Designing a minibinder against a bacterial DUF3788 protein

The target was a bacterial DUF3788 family protein, or possibly one domain of it: MAPAVVSAWEDQFVRPSRDDLLEGLNKQDRALVDRCLSRLESIPRCRMGIAWHGIPWRWTLRFTTDNKTPVAFIIPEPRRPQLAIPLSADDMDRLDFRKLSRAIREGISLASAINGIVWSEWVLSSKTQTDELLKLLDARLIGVGLVESPES

The starting design was a 69-residue minibinder: MSMKAFAFLLRFLKPLYRVAEEKSPKASDEAWDRYADLVVQSKAGEISEDEAIREGRKIYDEMEEYLRQ

The predicted pose of the binder on its target:
């Protein structure tokens, strides 16, 4: 009997490529992750890295500014891809809490505030939900100076 | 809004997830709307941060009571 195949995402001892991680996703999950990547990779001075973040995140696509300020994390878990968005208090102040869908509210209400950052994460489940998350990401992008505020 | 007040207010949201799943999505939505109003009023200076925290705690206590039913 052959041993079970360990996904690239969970093998701590072999650094995967971006393509290795994306190959582990089914078609729907890949499309949702690609939607996040398209937004993040279009941003000048937004840098992508691949890092082991322990368990449960494992190999994670980490997005930062030039100064290493975290912007977003894509956790390419097979069958359960996730997006994490760290939000400062100022980022949160720019949100209209009344307009957040229940799914987005869940991630915020379960988050931990550590050193002034709200660490929220969501399983990517649909195109509509992913687009709502990318609007939320815009608040972080503005807050770290990667995107210009529409009111400035 | 100060980071300290924000951290306190965020903690008061914890039970809303469980209320929505286990008891009443409607009550959870209404509590969220009340919470959002507190944030807006505090940012506008209409209530102090201490008042927002006291009102947020009332929301927290009401949602915890829902979970005990």
């Amino acid at each position: 009997m052959a041993p079970a195949v360990v996904s690239a995402w969970e093998d701590q001892f072999v650094r995967p490529s971006r393509d290795d991680l994306l190959e582990g996703l089914n078609k729907q999950d890949r499309a949702l992750v690609d939607r996040c990547l398209s937004r993040l990779e279009s941003i000048p001075r937004c840098r992508m890295g691949i890092a082991w973040h322990g368990i449960p995140w494992r190999w994670t696509l980490r997005f930062t500014t030039d100064n290493k300020t975290p912007v977003a994390f894509i956790i390419p878990e097979p069958r359960r891809p996730q997006l994490a968005i760290p939000l400062s208090a100022d980022d949160m102040d720019r949100l209209d809490f009344r307009k957040l869908s229940r799914a987005i509210r869940e991630g915020i209400s379960l988050a931990s505030a550590i050193n002034g950052i709200v660490w929220s994460e969501w399983v990517l489940s649909s195109k509509t939900q992913t687009d709502e998350l990318l609007k939320l990401l815009d608040a972080r992008l503005i807050g770290v100076g990667l995107v210009e505020s529409p009111e400035s | 809004m100060s980071m300290k007040a924000f951290a306190f207010l965020l903690r008061f949201l914890k039970p809303l997830y469980r209320v929505a799943e286990e008891k009443s999505p409607k009550a959870s939505d209404e509590a969220w709307d009340r919470y959002a109003d507190l944030v807006v009023q505090s940012k506008a200076g209409e209530i102090s941060e201490d008042e927002a925290i006291r009102e947020g705690r009332k929301i927290y206590d009401e949602m915890e009571e829902y979970l005990r039913q």

Every structure and every effect of a substitution described here was inferred from computer predictions, and none was measured.

The first step put arginine in place of the binder's Tyr17 and was predicted to strengthen binding. Tyrosine had rested against the target's Glu106 and Leu110, whereas arginine only grazed Leu110. However, the binder's Glu21 no longer sat near the like-charged Glu106, Met1 gained a backbone hydrogen bond to the target's Asp93, and other packing shifted. A better charge match near Glu106 may have helped. This variant became the working design.

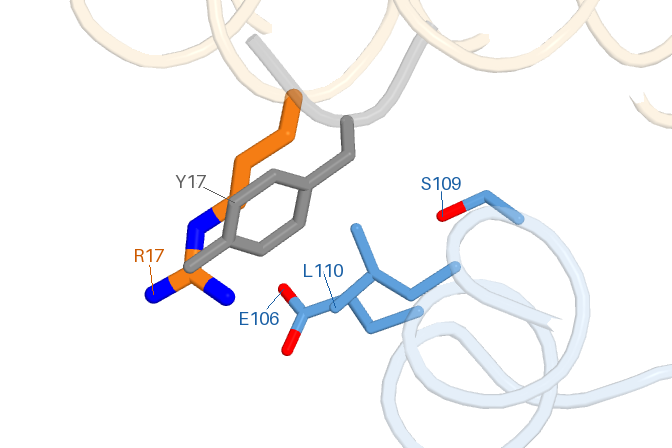
Arginine (orange) in place of Tyr17 (gray), with the target's Glu106, Ser109 and Leu110 in blue. Each close-up shows one of several predicted models, with close polar atoms joined by dashes; the text counts only contacts that most of the models share.

Next came glutamine in place of Met3, serine in place of Ala7, valine in place of Ala36 and isoleucine in place of Tyr66. Predicted affinity was far lower, and the binder had no reliable placement. Met3 had lain against the target's Ser88, Ala89, Gly116 and Val118, and Ala36 against its Phe97 and Arg98, while Ala7 and Tyr66 made little or no contact. No single substitution could be blamed.

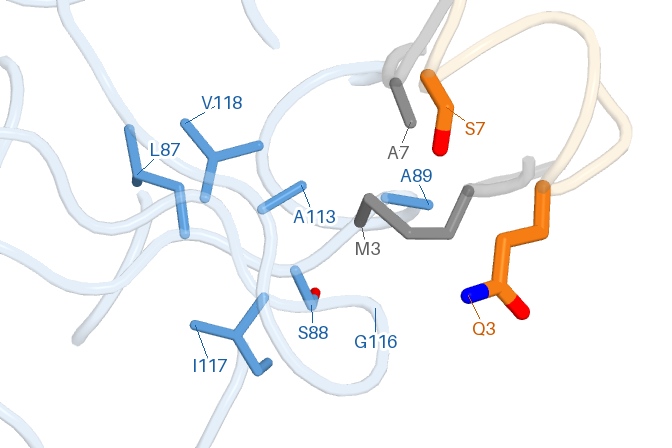
Glutamine at position 3 and serine at 7, with target residues including Ala89, Ala113 and Val118.

Valine in place of Asp33, on the binder's second helix, underperformed in silico. Aspartate had formed a salt bridge with the target's Arg105, and valine found no lasting partner. New packing of the binder's Trp32 on the target's Leu100, and of Val40 on the target's Arg98, did not compensate.

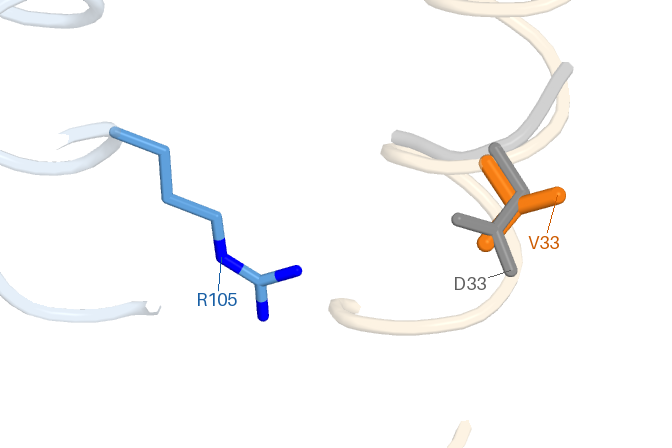
Valine in place of Asp33, with the target's Arg105.

With arginine in place of the binder's Lys43, predicted affinity was essentially unchanged. Lysine already hydrogen-bonded to the target backbone at Asp93 and Leu95. Arginine kept both bonds, added one to Met92 and formed a salt bridge with Asp93. Either long, positive side chain seemed to serve, and the working design kept lysine.

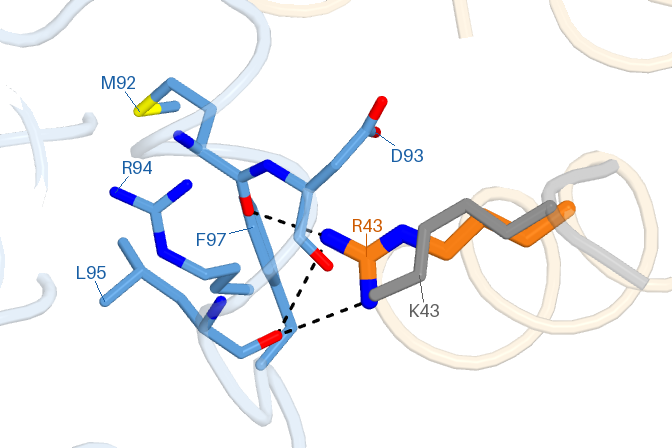
Arginine in place of Lys43, with target residues including Met92, Asp93 and Leu95.

Valine in place of the binder's Met3 was predicted to weaken binding, and left the docking uncertain. A short, branched side chain might not have covered the target surface from Ser88 to Val118 as flexible methionine had, or might have suited the first helix less well.

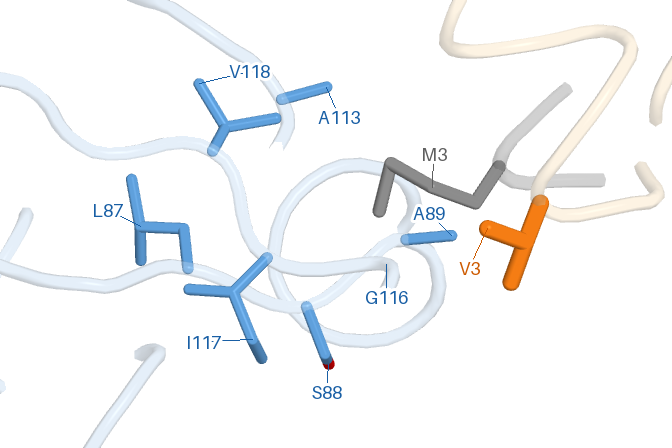
Valine in place of Met3, with target residues including Ser88, Ala89 and Val118.

Serine in place of the binder's Asp33 performed about as well as the working design in silico and was not adopted. Like valine, it gave up the salt bridge to the target's Arg105, with the same gains elsewhere. The bridge therefore looked dispensable, and valine's cost more likely came from its greasy, branched side chain.

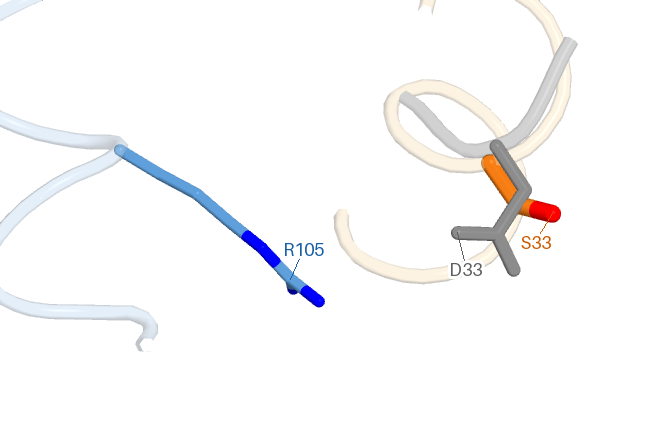
Serine in place of Asp33, with the target's Arg105.

Glutamate in place of the binder's Arg17 was predicted to weaken binding sharply, and no dependable complex emerged. Arginine's light touch on the target's Leu110 seemed too little to explain this. More plausibly, the new negative charge was repelled by the target's Glu106.

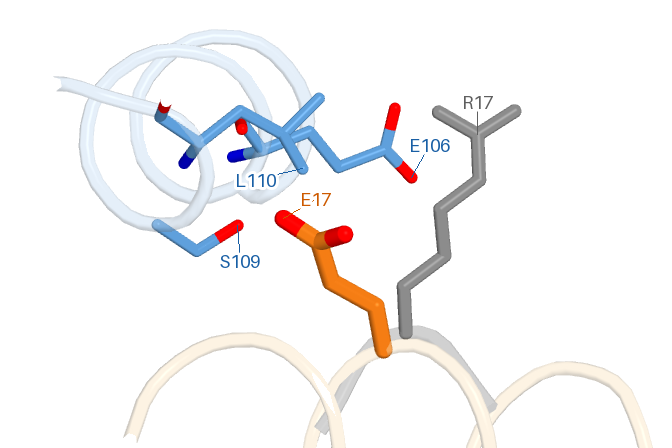
Glutamate in place of Arg17, overlaid on the earlier pose, with the target's Glu106, Ser109 and Leu110.

The following step put glutamate in place of the binder's Lys14. Predicted affinity fell, and the binder's position became uncertain. Lysine had hydrogen-bonded to the target backbone at Ser109, Leu110 and Ala111, where a helix ends. Carbonyl oxygens at such a helix end tend to welcome a positive donor, a role glutamate cannot fill.

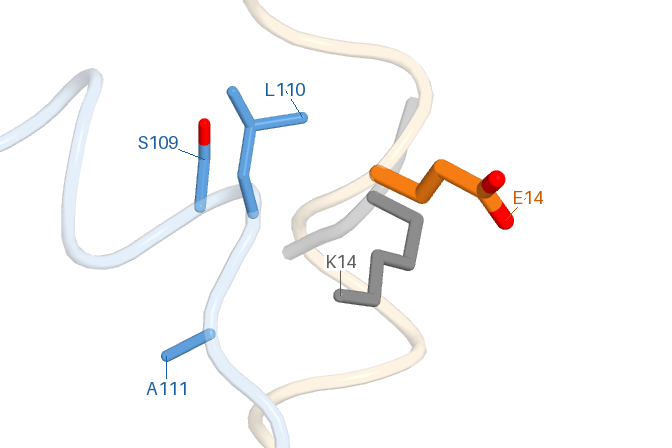
Glutamate in place of Lys14, with the target's Ser109, Leu110 and Ala111.

A variant with proline in place of Ala7, isoleucine in place of Leu13, phenylalanine in place of Trp32 and asparagine in place of Asp33 underperformed in silico, without a trustworthy pose. Trp32 had packed against the target's Phe97, Arg105 and Ile108 and hydrogen-bonded to the Phe97 backbone. Phenylalanine lacks tryptophan's ring NH, and proline can disrupt a helix, but the four effects could not be separated.

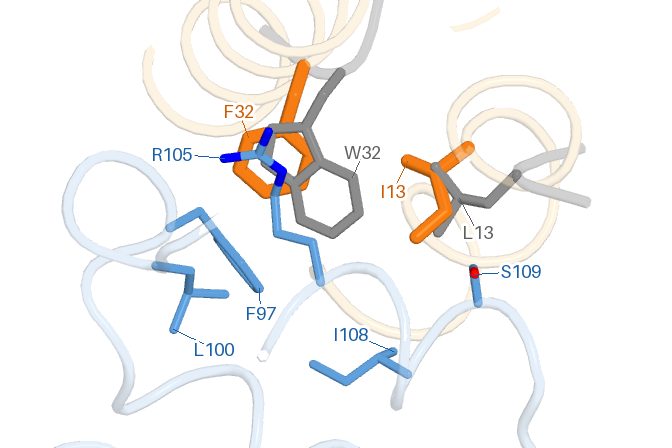
Phenylalanine at position 32 and isoleucine at 13, with target residues including Phe97, Arg105 and Ser109.

Asparagine in place of the binder's Leu13 gave much lower predicted affinity and no convincing pose. Leucine had packed against the target's Ser109. Asparagine is similar in size but polar and less suited to helices, suggesting that this spot needed nonpolar packing from a well-formed helix.

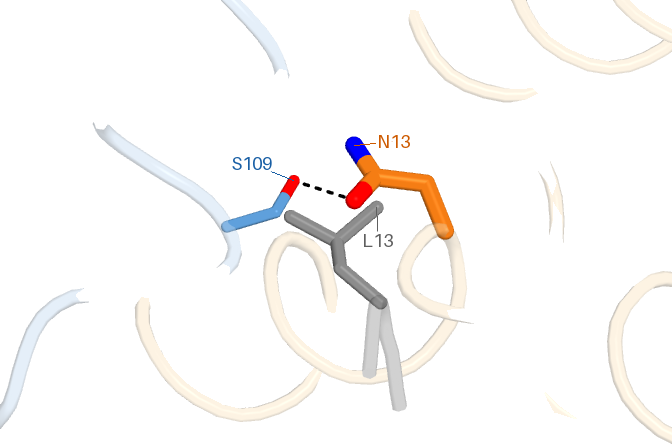
Asparagine in place of Leu13, with the target's Ser109.

Another step combined leucine in place of Phe6, methionine in place of Lys14, leucine in place of Arg17 and glycine in place of Ala36. It underperformed badly in silico, and the docking was unresolved. Gone were the ring that had lain on the target's Ala89, Met92, Asp93 and Phe97, two positive charges near its Leu110, and the methyl group against its Phe97 and Arg98. Any of these losses could have mattered.

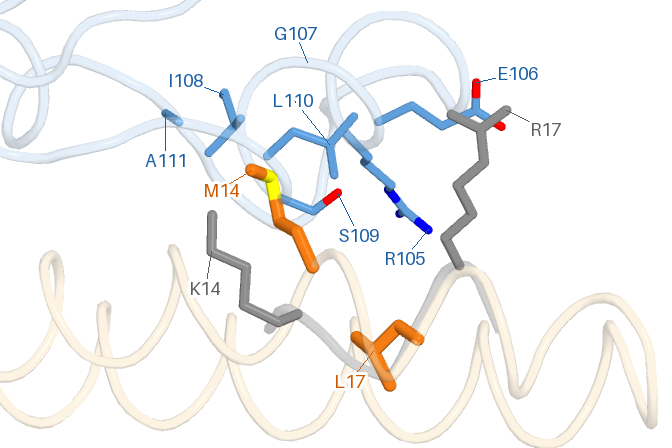
Methionine at position 14 and leucine at 17, overlaid on the earlier pose, with target residues Arg105 through Ala111.

Arginine in place of the binder's Met3 was predicted to weaken binding greatly, leaving no settled pose. A bulky positive group may have been a poor fit for the uncharged patch around the target's Ala89, Gly116 and Val118.

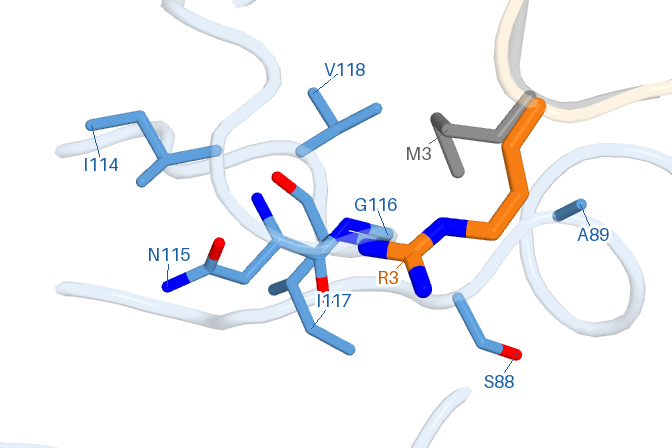
Arginine in place of Met3, overlaid on the earlier pose, with target residues including Ala89, Gly116 and Val118.

Predicted affinity was lower with isoleucine in place of the binder's Met3. Of methionine's partners on the target, only Gly116 remained, and the binder's Phe6 lost contact with the target's Asp93. Taken with the valine result, this suggested that branching close to the backbone was unwelcome here.

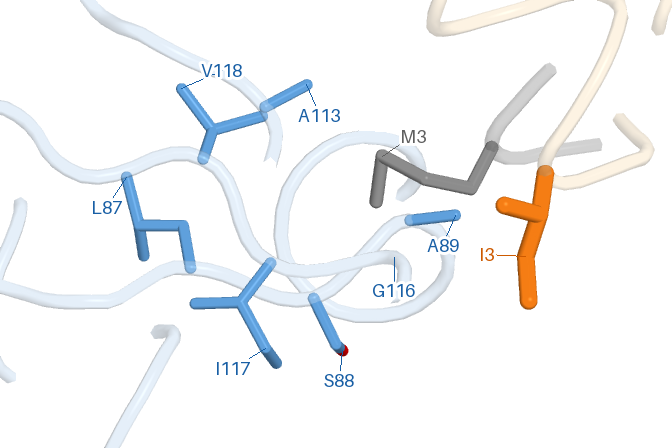
Isoleucine in place of Met3, with target residues including Ser88, Gly116 and Val118.

Arginine in place of Met1, tryptophan in place of Ser2, and tyrosine in place of both Phe6 and Lys14 together underperformed by a wide margin in silico. No pose was reliable. Lysine's bonds to the target backbone were probably forfeited, and the hydroxyl added at position 6 may have crowded the target's Met92 and Phe97, though neither effect was isolated.

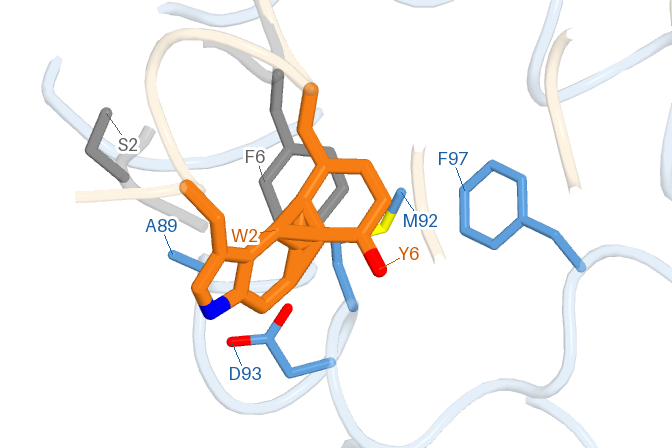
Tyrosine at position 6 and tryptophan at 2, overlaid on the earlier pose, with the target's Ala89, Met92, Asp93 and Phe97.

Glutamate in place of the binder's Met3 was predicted to strengthen binding greatly. Glutamate itself held no lasting contact. Instead, the binder's Met1 settled onto the target's Ala89, Asp93 and Phe97, while Phe6 left the latter two and Leu10 left the target's Ile108. The contacts did not fully explain the gain, but glutamate, which is favorable near the start of a helix, may have let that end reseat. This became the working design.

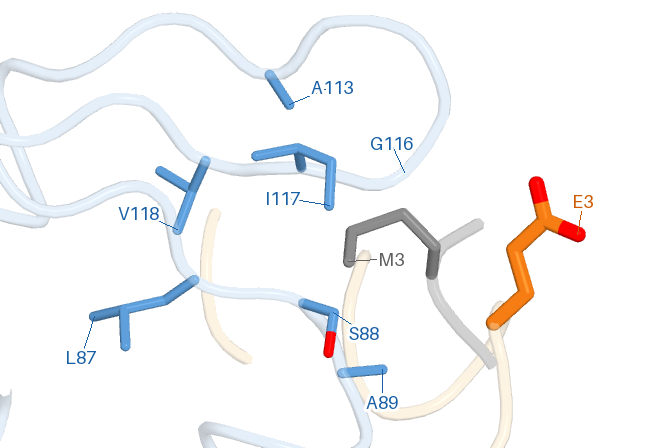
Glutamate in place of Met3, with target residues including Ala89, Gly116 and Val118.

Glutamine in place of Glu3, serine in place of Ala7, valine in place of Pro15 and arginine in place of Lys43 together outperformed that design in silico. Gln3 brushed the target's Ala89 and Gly116, and Ser7 and Val15 made no lasting contact. Arg43 bonded to the target backbone at Met92 and Leu95, where lysine had by then reached only Asp93. The binder's Met1 and Leu9 gained packing on the target's Met92, and Leu13 on its Arg105, though two other contacts lapsed. Removing proline may have steadied the first helix, but credit could not be assigned. All four substitutions entered the working design.

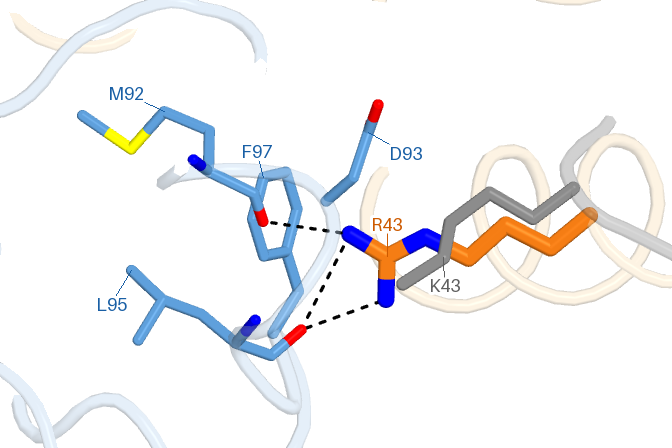
Arginine in place of Lys43, with the target's Met92, Asp93, Leu95 and Phe97.

With glutamate in place of Met1, lysine in place of Leu13, tyrosine in place of Lys14 and valine in place of Ala36, predicted affinity dropped steeply and the pose was undetermined. All four original residues had touched the target, and Met1 and Leu13 had supplied nonpolar packing that charged replacements would probably reproduce poorly. Val36 had also appeared in the second step, making it a suspect, though it was never tested alone.

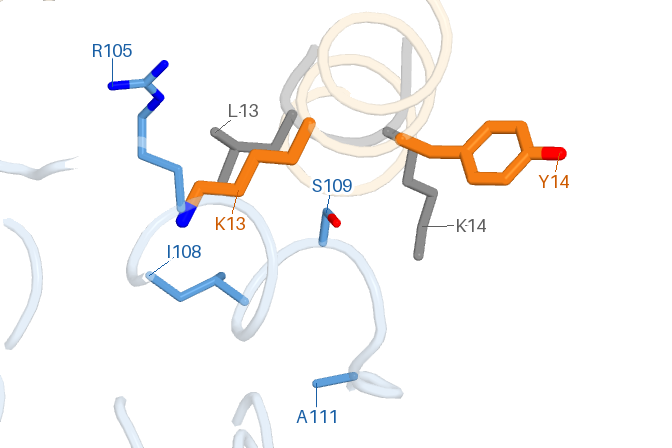
Lysine at position 13 and tyrosine at 14, overlaid on the earlier pose, with the target's Arg105, Ile108, Ser109 and Ala111.

Arginine in place of the binder's Ser2 made no appreciable difference to predicted affinity. Serine had only skimmed the target's Ala89 and arginine held no contact, as might be expected at the fringe of an interface. The working design kept serine.

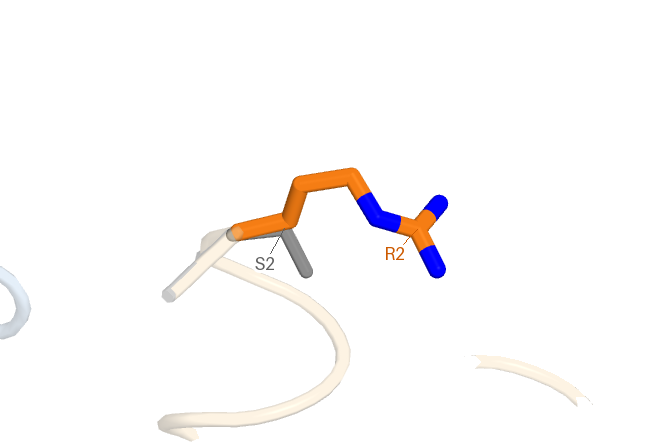
Arginine in place of Ser2, with no target residue near enough to be drawn.

The best design overall carried Gln3, Ser7, Val15, Arg17 and Arg43, and it far outperformed the starting design in silico, with a confidently predicted interface: MSQKAFSFLLRFLKVLRRVAEEKSPKASDEAWDRYADLVVQSRAGEISEDEAIREGRKIYDEMEEYLRQ

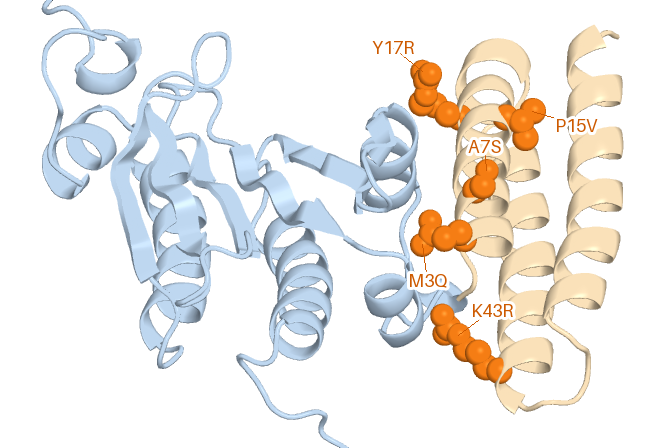
The final complex, with the target in pale blue, the binder in pale orange and the side chains that differ from the start as orange spheres.

For this target, the predictions favored a nonpolar center edged with hydrogen bonds and complementary charges. In the best design, the binder's Met1, Phe6 and Leu9 covered the target's Met92 and its surroundings, while Trp32, Ala36 and Val39 gathered around the target's Phe97. Leu13 lay against the target's Arg105, Ile108 and Ser109. These sites appeared to suit hydrophobic side chains, with a hydrogen bond donor at 32 and probably a small residue at 36, although of these only Leu13 was varied alone.

Around that center, the predictions favored positive side chains at binder positions 14 and 43, which bonded to the target backbone, and at 17, where arginine ended up packed against the target's Glu106 and Leu110 and hydrogen-bonded to its Ser109. The binder's Asp29 paired with the target's Arg102 and Arg105, and Asp37 with its Arg98, though neither aspartate was tested. Position 3 did best with glutamate or, alongside other substitutions, glutamine. The choices the predictions disfavored were negative charge at 14 or 17, asparagine at 13, valine at 33, and arginine, valine or isoleucine at 3.